Some protein surfaces offer a binder a greasy pocket. This one offered a crowd of positive charge. The target was a DUF2271 domain-containing protein from Gammaproteobacteria, and the sequence shown may be only one domain of it. The binder was a minibinder of 63 residues. All structures and outcomes here were computed, so each verdict is a predicted change in binding and not a measured one.

Target sequence: MNKPLLALMLCAVPAMAQPVNIDLTLPEGSGGSHYRPYVAVWVEDASQQAVSTLAVWRKEDDWLKDMRRWWRKAGRYDQGELDAVTSATRKPGQYRLSWDGTDQAGEPVAAGKYRIHVEAAREHGSRSLVSQVIELGGEPARYHLQPTEELGDVIISTGAQ

Starting binder sequence: DKEFKDKKELEKFLGIPFEKLEPDPNPKFKEYSIPVGEYRLYIYVYEDKKGKETYFYDEEEIQ

This is the structural model for those sequences.
């Protein structure tokens, strides 16, 4: 076995076993709409390409395109791979999601920089998109993203937080 | 955060003729874009079951 091949294999192993936690808040609705917002949470690599969708909370598939960033990056490409992370809309409250450093197929990704996105869109209403660059396999970090119209506090924790 | 009911409304918002937008090379998706300063503007088209088209806007910082 060649030493360079062994080094390349070791460099491809994810640096940390600790998940990236995304704690998100859905605030009480401010409009007159009866419907809850659709929400997508996903990870992009440094080239701004989708790596993994962590959750899609929706009612009807026809309105998935209202999550404009997520639809463009990931949703329109889905051939059933997202079924396991797709479920109903949520009531106002606090929720935790985790990313284990794998792509959509479950394969570990390299350590490095990734971008976490949370997008919420209400039918005939407002849209919010918040994003945070994180370092997978770096120092533990905690990011507090400011509330928007459709998203309350979003806290992203990396490493041993 | 804009949805437009036709190309005329979209062009008024953009200040750019629709024909100047760059079509997505994938023929499956009706998507167009154009760089403007530090951002790339994206327009994608949604067609309902009756064939009515609406236009959705997104913008993203160029990396």
């Amino acid at each position: 076995m060649n030493k360079p091949l062994l080094a390349l294999m070791l460099c491809a192993v994810p640096a940390m076993a600790q998940p990236v936690n995304i704690d998100l808040t859905l605030p009480e609705g401010s409009g007159g709409s009866h419907y809850r917002p659709y929400v997508a949470v996903w990870v992009e690599d440094a080239s701004q390409q989708a790596v993994s969708t962590l959750a899609v909370w929706r009612k009807e598939d026809d309105w998935l395109k209202d999550m404009r960033r997520w639809w463009r990056k990931a949703g329109r490409y889905d051939q059933g791979e997202l079924d396991a992370v797709t479920s109903a809309t949520r009531k106002p409250g606090q929720y935790r999601l985790s990313w284990d450093g794998t792509d959509q197929a479950g394969e570990p990704v390299a350590a490095g920089k990734y971008r976490i996105h949370v997008e919420a869109a209400r039918e005939h209403g407002s849209r919010s998109l918040v994003s945070q660059v994180i370092e997978l396999g770096g120092e533990p970090a905690r990011y507090h993203l400011q509330p928007t119209e459709e998203l309350g506090d979003v806290i992203i924790s990396t490493g041993a937080q | 955060d804009k949805e437009f009911k036709d190309k005329k409304e979209l062009e008024k918002f953009l200040g750019i003729p629709f024909e100047k937008l760059e079509p997505d090379p994938n023929p499956k998706f009706k998507e167009y874009s154009i760089p403007v300063g530090e951002y790339r503007l994206y327009i994608y088209v949604y067609e309902d079951k009756k064939g009515k088209e609406t236009y959705f806007y997104d913008e993203e910082e160029i990396q």

The site was built mainly from target helices carrying K65, R68, R69, R72, K73 and R76, with R127 on a neighboring strand. Among these bases sat two target tryptophans, W63 and W71, and a few residues of different character: the acids D66 and E44, and the polar Q48. A binder had to supply negative charge to pair with the bases and flat or flexible side chains to lie along their long aliphatic stems, without burying any charge unpaired.

The starting design met the site largely with its strands. Binder D58 formed salt bridges with target R69, R72 and R127, E60 with R72 and K73, and E31 with R76. Tyrosines Y42, Y44 and Y46 lay over R72, R68, W71 and K65. The backbones of Y57 and E59 hydrogen-bonded to R68 and R69.

The first mutant was F29->Y/Y46->F. In the starting design, loop residue F29 rested on target R76 and Y77, and Y46, on the second strand, lay against K65. The flag on this pair was a possible affinity gain, with predicted binding plainly better than the start. Y29 kept its contact with R76 and added a side-chain hydrogen bond to that residue's backbone, while F46 still covered K65. The new hydroxyl at position 29 probably helped, since phenylalanine cannot form such a bond, but the two mutations were not separated. Both were carried forward in the new current lead.

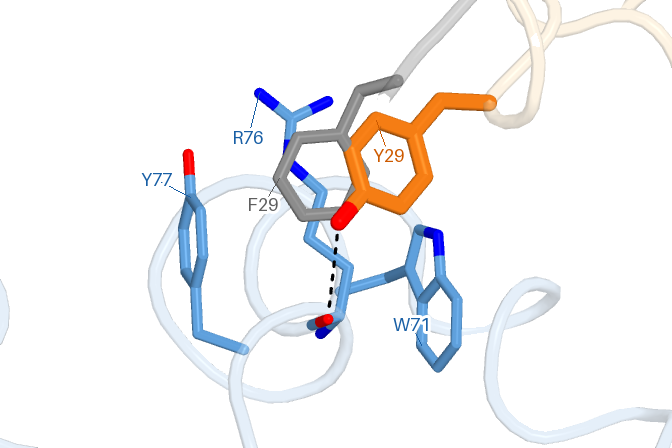
F29->Y in close-up, old side chain gray and new one orange, with target residues W71, R76 and Y77 in blue. The close-ups each come from a single predicted structure, whose polar contacts are dashed; the text goes by what most predictions agree on, which may be fewer bonds.

Next came E47->R, on the second strand. E47 had no steady contact with the target. The entry for this variant carried the verdict of an impaired binder, by a large predicted margin. R47 did not touch the target either, yet binder D24 lost its salt bridge with R76 and Y29 lost its hydrogen bond to the R76 backbone. A likely reason is charge: the mutation replaced an acid with a base on a binder facing a strongly basic surface. The current lead kept E47.

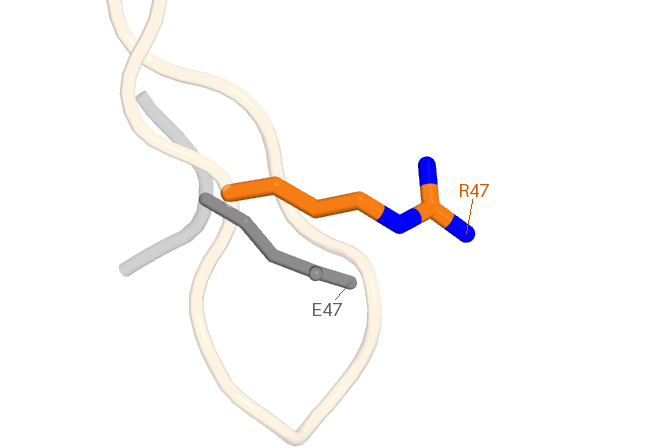
E47->R, with the old binder laid onto the new pose; no target residue is close enough to be drawn.

The mutation F56->G removed a whole aromatic ring from the third strand. In the current lead, F56 lay against target R68. Following the change, the binder was predicted to bind the target more strongly, a plain improvement. G56 only grazed R68, but the backbone of K2 now hydrogen-bonded to R68 and F46 reached it too. Losing the bulky ring may have made room for these neighbors. G56 joined the current lead.

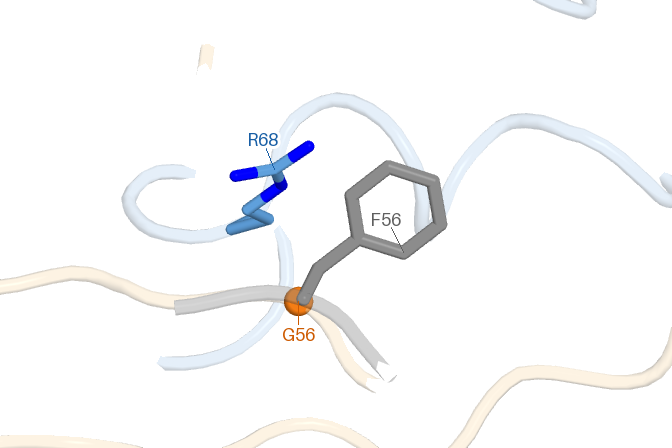
F56->G in close-up, with target residue R68.

E61->I also fell on the third strand, where the backbone of E61 hydrogen-bonded to target Q48. The bottom line was poorer predicted binding, by a large margin. The model settled on no dependable arrangement for this mutant, so its contacts could not be compared. The lost contact came from the backbone, which isoleucine also has, so it does not explain the result; losing a negative charge near so many bases may have contributed. E61 stayed.

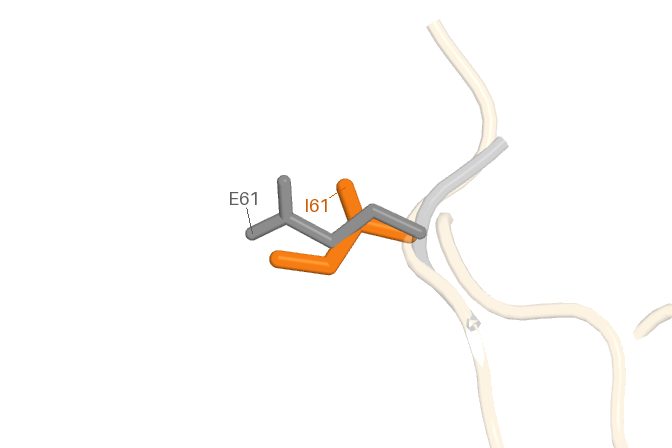
E61->I, with the variant laid onto the earlier design's pose; no target residue is close enough to be drawn.

The triple mutant Y42->N/V45->D/D58->T was then examined. Y42 covered R72, V45 just reached K65, and D58 held its three salt bridges with R69, R72 and R127. Binding to the target was predicted to be strongly diminished. Again no reliable pose emerged. Threonine carries no charge and could not have replaced the salt bridges of D58, a probable part of the loss, though the three mutations cannot be told apart. The current lead was unchanged.

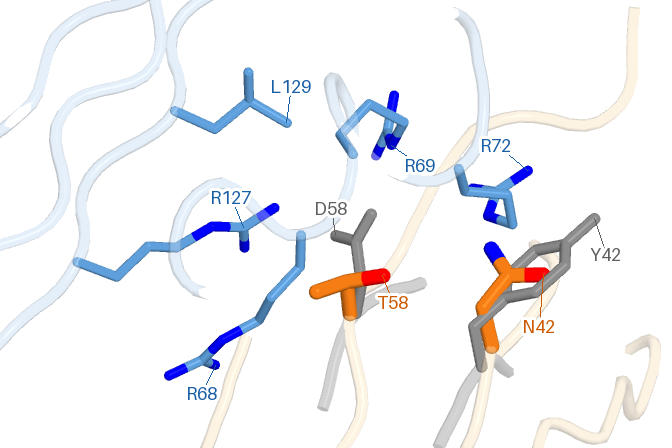
Y42->N and D58->T, with the variant laid onto the earlier design's pose and target residues R68, R69, R72, R127 and L129.

The mutant D1->A/E3->K altered the binder's first loop. D1 rested on target R127, and E3 made only slight contact with R68. The flag here was a possible affinity loss, predicted to be plain rather than large. K3 formed a salt bridge with D66, one of the site's few acids, and A1 paired with R127 backbone to backbone. Elsewhere D58 lost its salt bridge with R69, and the backbone of E59 lost its hydrogen bond to the same residue. The gain at D66 evidently did not offset the rest, and the lost negative charge at position 1 may have mattered. Neither mutation was kept.

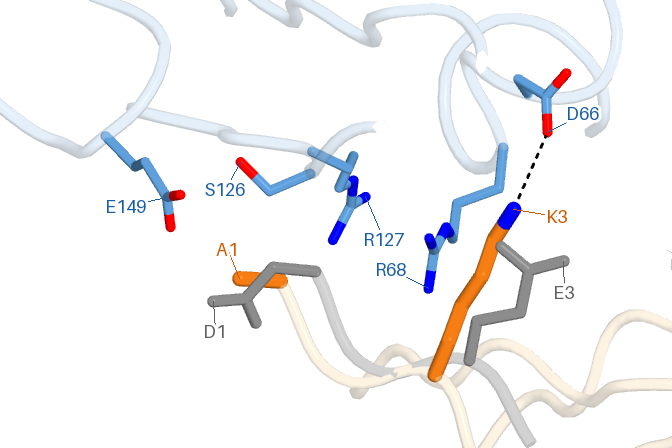
D1->A and E3->K in close-up, with target residues D66, R68, S126, R127 and E149.

K2->Y changed the residue between those two. K2 met the target through a backbone hydrogen bond to R68. The verdict was an equivalent binder, with predicted affinity about the same as before. Y2 made the same backbone hydrogen bond, which probably explains why so large a change of side chain counted for little. The current lead kept K2.

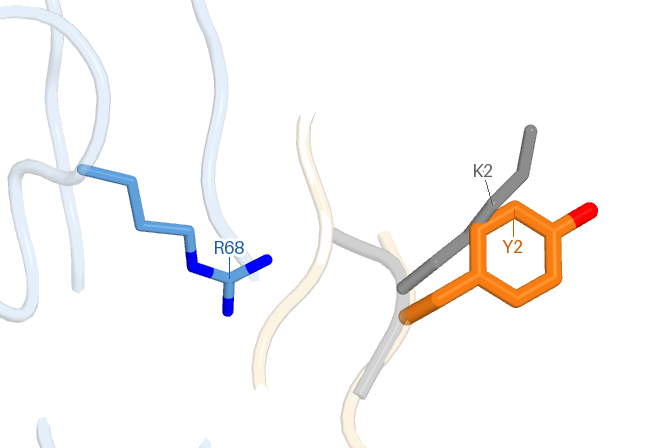
K2->Y in close-up, with target residue R68.

The mutant E3->R/Y29->M/F46->Y revisited three positions. E3 barely met R68; Y29 lay on R76 and hydrogen-bonded to its backbone; F46 covered K65, D66 and R68. Following these mutations, the binder was predicted to bind the target more strongly, again a plain gain. R3 lay against W63 and formed a salt bridge with D66. M29 stayed on R76 while its backbone hydrogen-bonded to K65. The side chain of Y46 hydrogen-bonded to D66 and to the K65 backbone. Placing a positive charge beside the acid D66 is a plausible source of some of the gain, but the three contributions were never separated. All three were carried forward, returning position 46 to its original tyrosine.

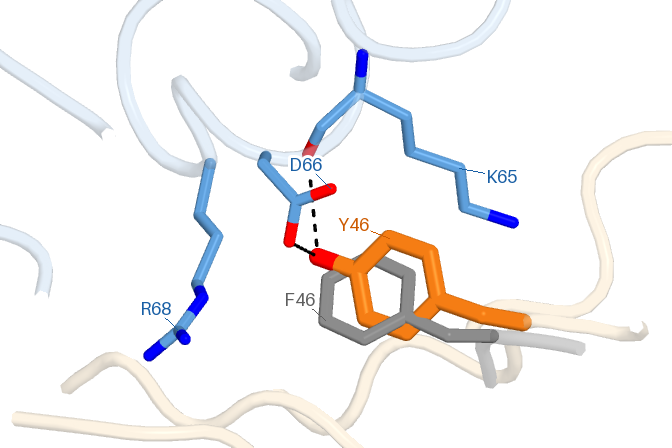
F46->Y in close-up, with target residues K65, D66 and R68.

Y44->H/E61->Q/Q63->E struck the second strand and the end of the chain. Y44 was a hub: it lay over K65, R68 and R72, and its side chain hydrogen-bonded to R72 and to the backbone of R68. E61 held Q48 through its backbone, and Q63 rested on Q48. The bottom line was much poorer predicted binding. With no trustworthy pose, the new contacts are unknown. Histidine is smaller than tyrosine and may have covered the arginines less well, but the blame cannot be divided. The current lead stood.

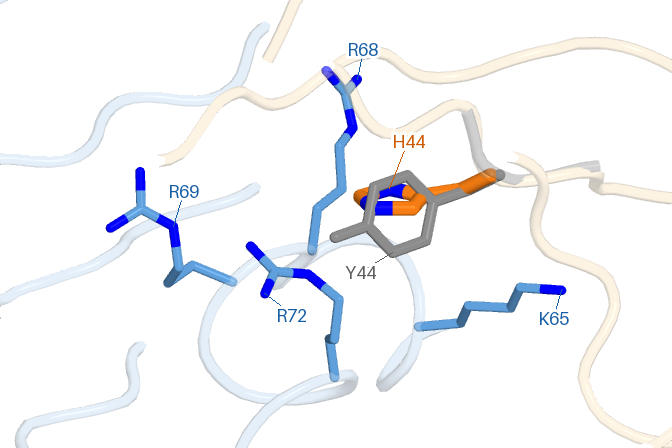
Y44->H, with the variant laid onto the earlier design's pose and target residues K65, R68, R69 and R72.

R3->K/Y44->D tested the same hub together with the newer arginine, which lay on W63 and paired with D66. Binding was predicted to be greatly diminished. K3 lost both of those contacts and only brushed R68, as did D44. The backbone hydrogen bonds of D1 to R68 and of M29 to K65 also disappeared, along with the D1 salt bridge to R127. Aspartate brings a suitable charge but is too small to cover what tyrosine covered, a likely share of the damage. R3 and Y44 were retained.

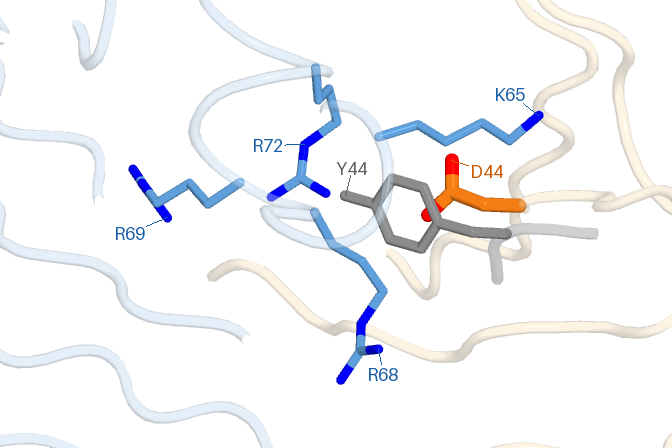
Y44->D in close-up, with target residues K65, R68, R69 and R72.

D1->N changed a single residue. In the current lead, D1 formed salt bridges with R68 and R127 and backbone hydrogen bonds to both. The flag was a possible affinity loss, and the predicted drop was large. N1 still lay against R127, but the salt bridges and backbone hydrogen bonds were gone. Asparagine is close to aspartate in size but has no charge, so the missing charge is the likeliest reason. D1 stayed.

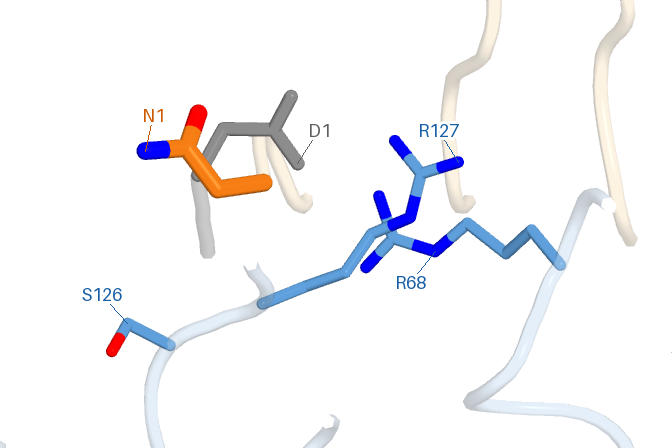
D1->N in close-up, with target residues R68, S126 and R127.

K2->R/E59->Q/E61->N came next. K2 now rested on target G125, while E59 and E61 hydrogen-bonded through their backbones to R69 and Q48. The verdict was an impaired binder, far weaker by prediction. No firm pose was obtained. Removing two acids may have weakened the attraction to this basic surface, but no single mutation can be held responsible. None was adopted.

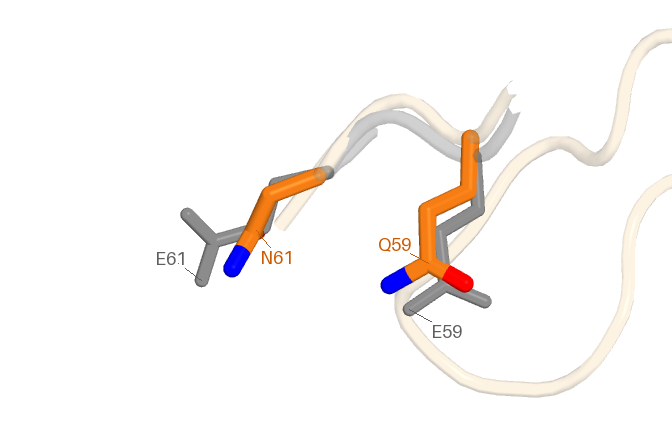
E59->Q and E61->N, with the variant laid onto the earlier design's pose; no target residue is close enough to be drawn.

D1->E/V36->D/G56->F lengthened the first acid, put a charge at V36, which had no steady target contact, and restored the ring at position 56, where glycine only skimmed R68. Following these changes, the binder was predicted to bind the target much more weakly. E1 kept salt bridges with R68 and R127, and F56 again lay on R68. However, R3 lost D66, D24 lost R76, and the backbone of M29 lost K65. The restored ring may have crowded its neighbors, though the trial does not isolate it. The current lead kept D1, V36 and G56.

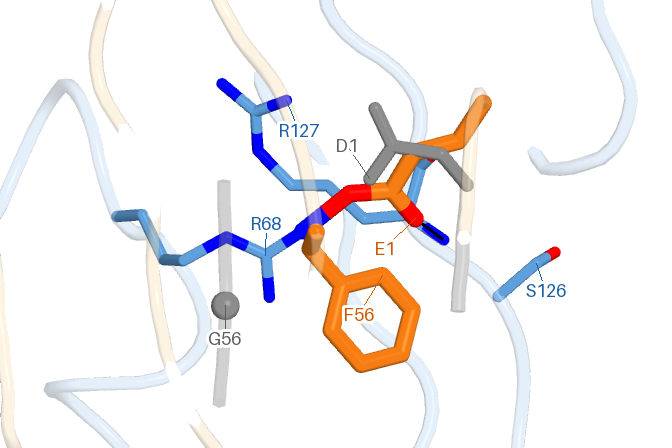
D1->E and G56->F in close-up, with target residues R68, S126 and R127.

E31->Q exchanged an acid for its neutral counterpart on the first strand. E31 lay against K65 and R76, formed a salt bridge with R76 and hydrogen-bonded to W71. The bottom line was poorer predicted binding, and by a wide margin. The whole pose shifted: Q31 merely skirted R72, D1 lost its salt bridge with R68, and R3 lost its own with D66. Loss of the charge that paired with R76 is the probable cause. E31 was kept.

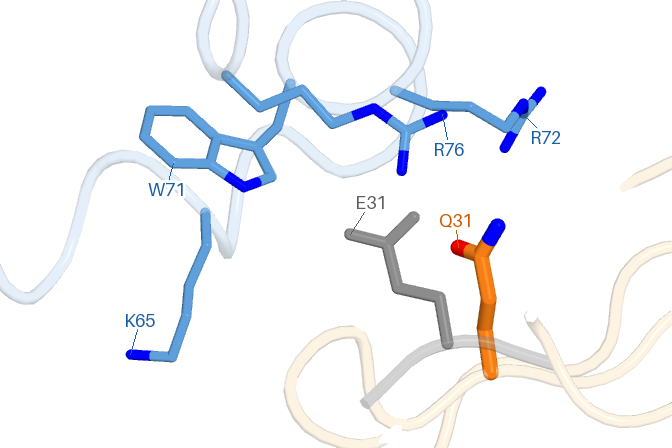
E31->Q in close-up, with target residues K65, W71, R72 and R76.

The mutant Y44->Q/Y57->H/E60->M was examined next. Y44 was the hub already described, and the backbone of Y57 hydrogen-bonded to R68. E60 formed salt bridges with R69, R72 and K73 and hydrogen-bonded to Q48, despite lying near the like-charged target E44. Binding was predicted to be severely diminished. No pose could be relied on. Methionine cannot form salt bridges, so the change at position 60 probably hurt, but its share is unknown. The current lead remained.

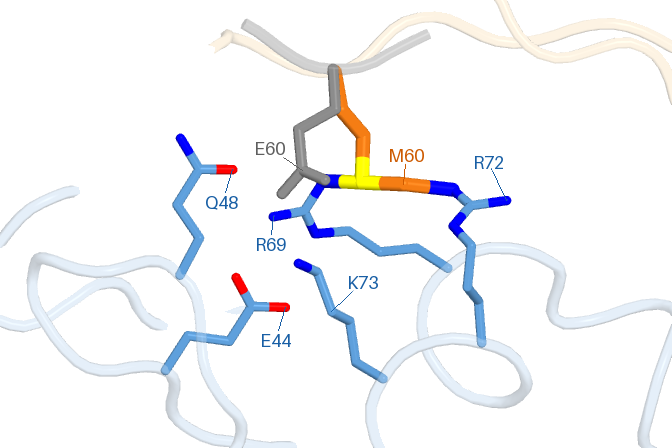
E60->M in close-up, with target residues E44, Q48, R69, R72 and K73.

Y42->W swapped one aromatic residue for a larger one on the second strand, where Y42 lay over R72. The flag was a possible no-op for affinity, with predicted binding about the same. W42 covered R72 as well, and either flat ring seemed to suit the arginine. Y42 was left in place.

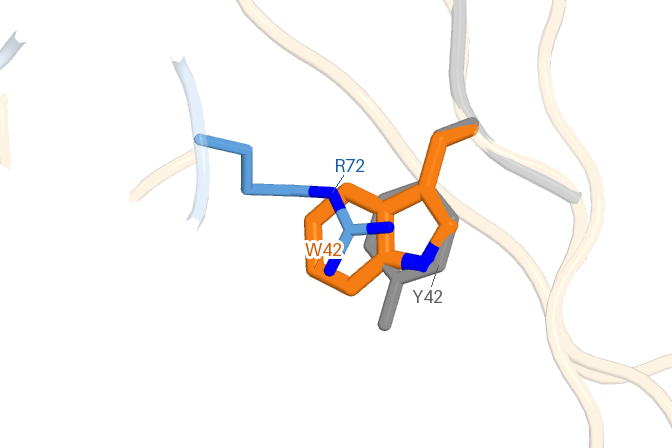
Y42->W in close-up, with target residue R72.

E31->W/Y46->K/E60->Q altered three contact residues: E31 with its salt bridge to R76, Y46 with its hydrogen bonds to D66 and the K65 backbone, and E60 with its three salt bridges. The verdict was an impaired binder, with a large predicted loss. No credible pose was found. Two acids were lost and a base was added against a basic surface, which probably worked against binding, although the effects cannot be separated. All three original residues stayed.

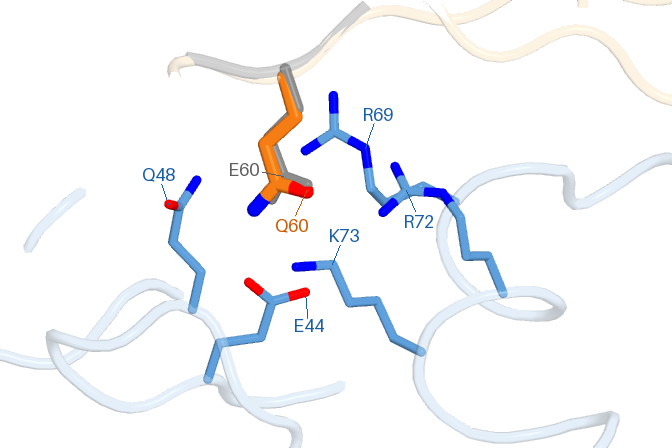
E60->Q, with the variant laid onto the earlier design's pose and target residues E44, Q48, R69, R72 and K73.

R3->Y replaced the loop arginine that lay on W63 and paired with D66. Following it, the binder was predicted to bind the target far more weakly. Y3 moved onto H124, and the hydrogen bond from Y46 to D66 was lost as well. Tyrosine has no positive charge to offer D66, the likely root of the loss. R3 was kept.

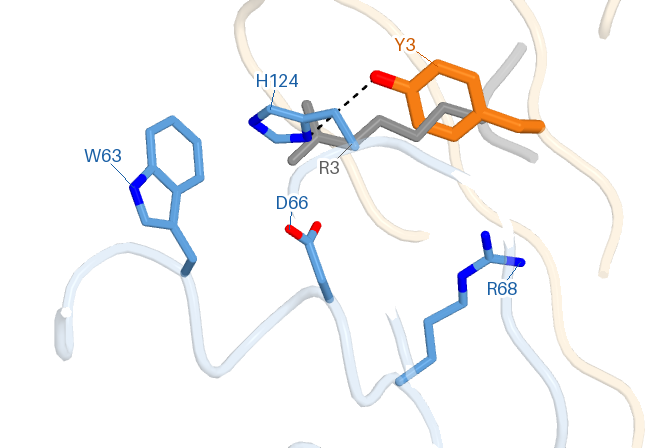
R3->Y in close-up, with target residues W63, D66, R68 and H124.

The overall best was therefore the lead formed by E3->R/Y29->M/F46->Y. It differed from the starting design at three positions, as E3->R/F29->M/F56->G, and its predicted binding was far stronger than the start's.

Final binder sequence: DKRFKDKKELEKFLGIPFEKLEPDPNPKMKEYSIPVGEYRLYIYVYEDKKGKETYGYDEEEIQ

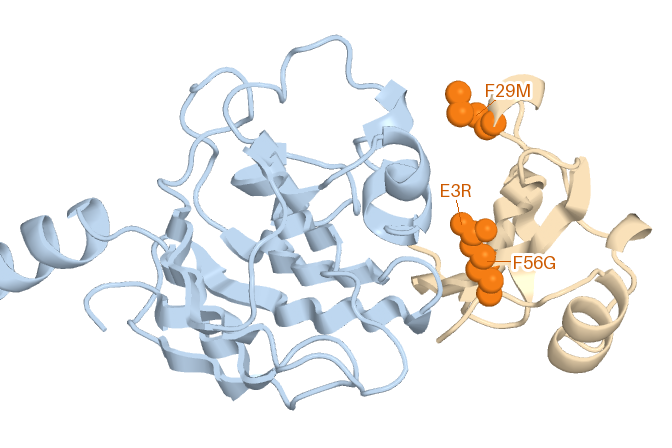
The whole final complex, target pale blue and binder pale orange, with the side chains that differ from the starting design as orange spheres.

Above all, the predictions favored acids on the binder facing the target's bases. D1, paired with R68 and R127, and E31, paired with R76, had the clearest support, because neutralizing either one alone was predicted to be very costly. D58 and E60 made similar salt bridges with R69, R72 and their neighbors, but were altered only alongside other residues, so their importance is likely rather than shown. E61 was sensitive to isoleucine on its own, for reasons its contacts left unclear.

The exception to the rule was position 3, beside target D66. There the predictions favored arginine, and tyrosine alone did badly; lysine appeared only in weaker combinations. A base was no general remedy, since arginine at position 47, away from any contact, was predicted to do great harm.

Aromatic side chains suited the second strand. Tyrosine and tryptophan served equally at position 42 over R72. Tyrosine at position 44 covered K65, R68 and R72, and every mutant that replaced it fared far worse, though always with other changes. At position 46, both phenylalanine and tyrosine appeared in improved combinations, so the choice between them remained open. Methionine at position 29, lying on R76, was likewise part of a favorable group but never tested alone.

Bulk was not always welcome. At position 56, glycine was favored over phenylalanine, perhaps because it let neighbors reach R68. Position 2 tolerated tyrosine. For this target, the predictions favored keeping the paired acids, placing a base only where an acid awaited it, laying aromatics over the arginines, and avoiding neutral substitutes for charges already in use.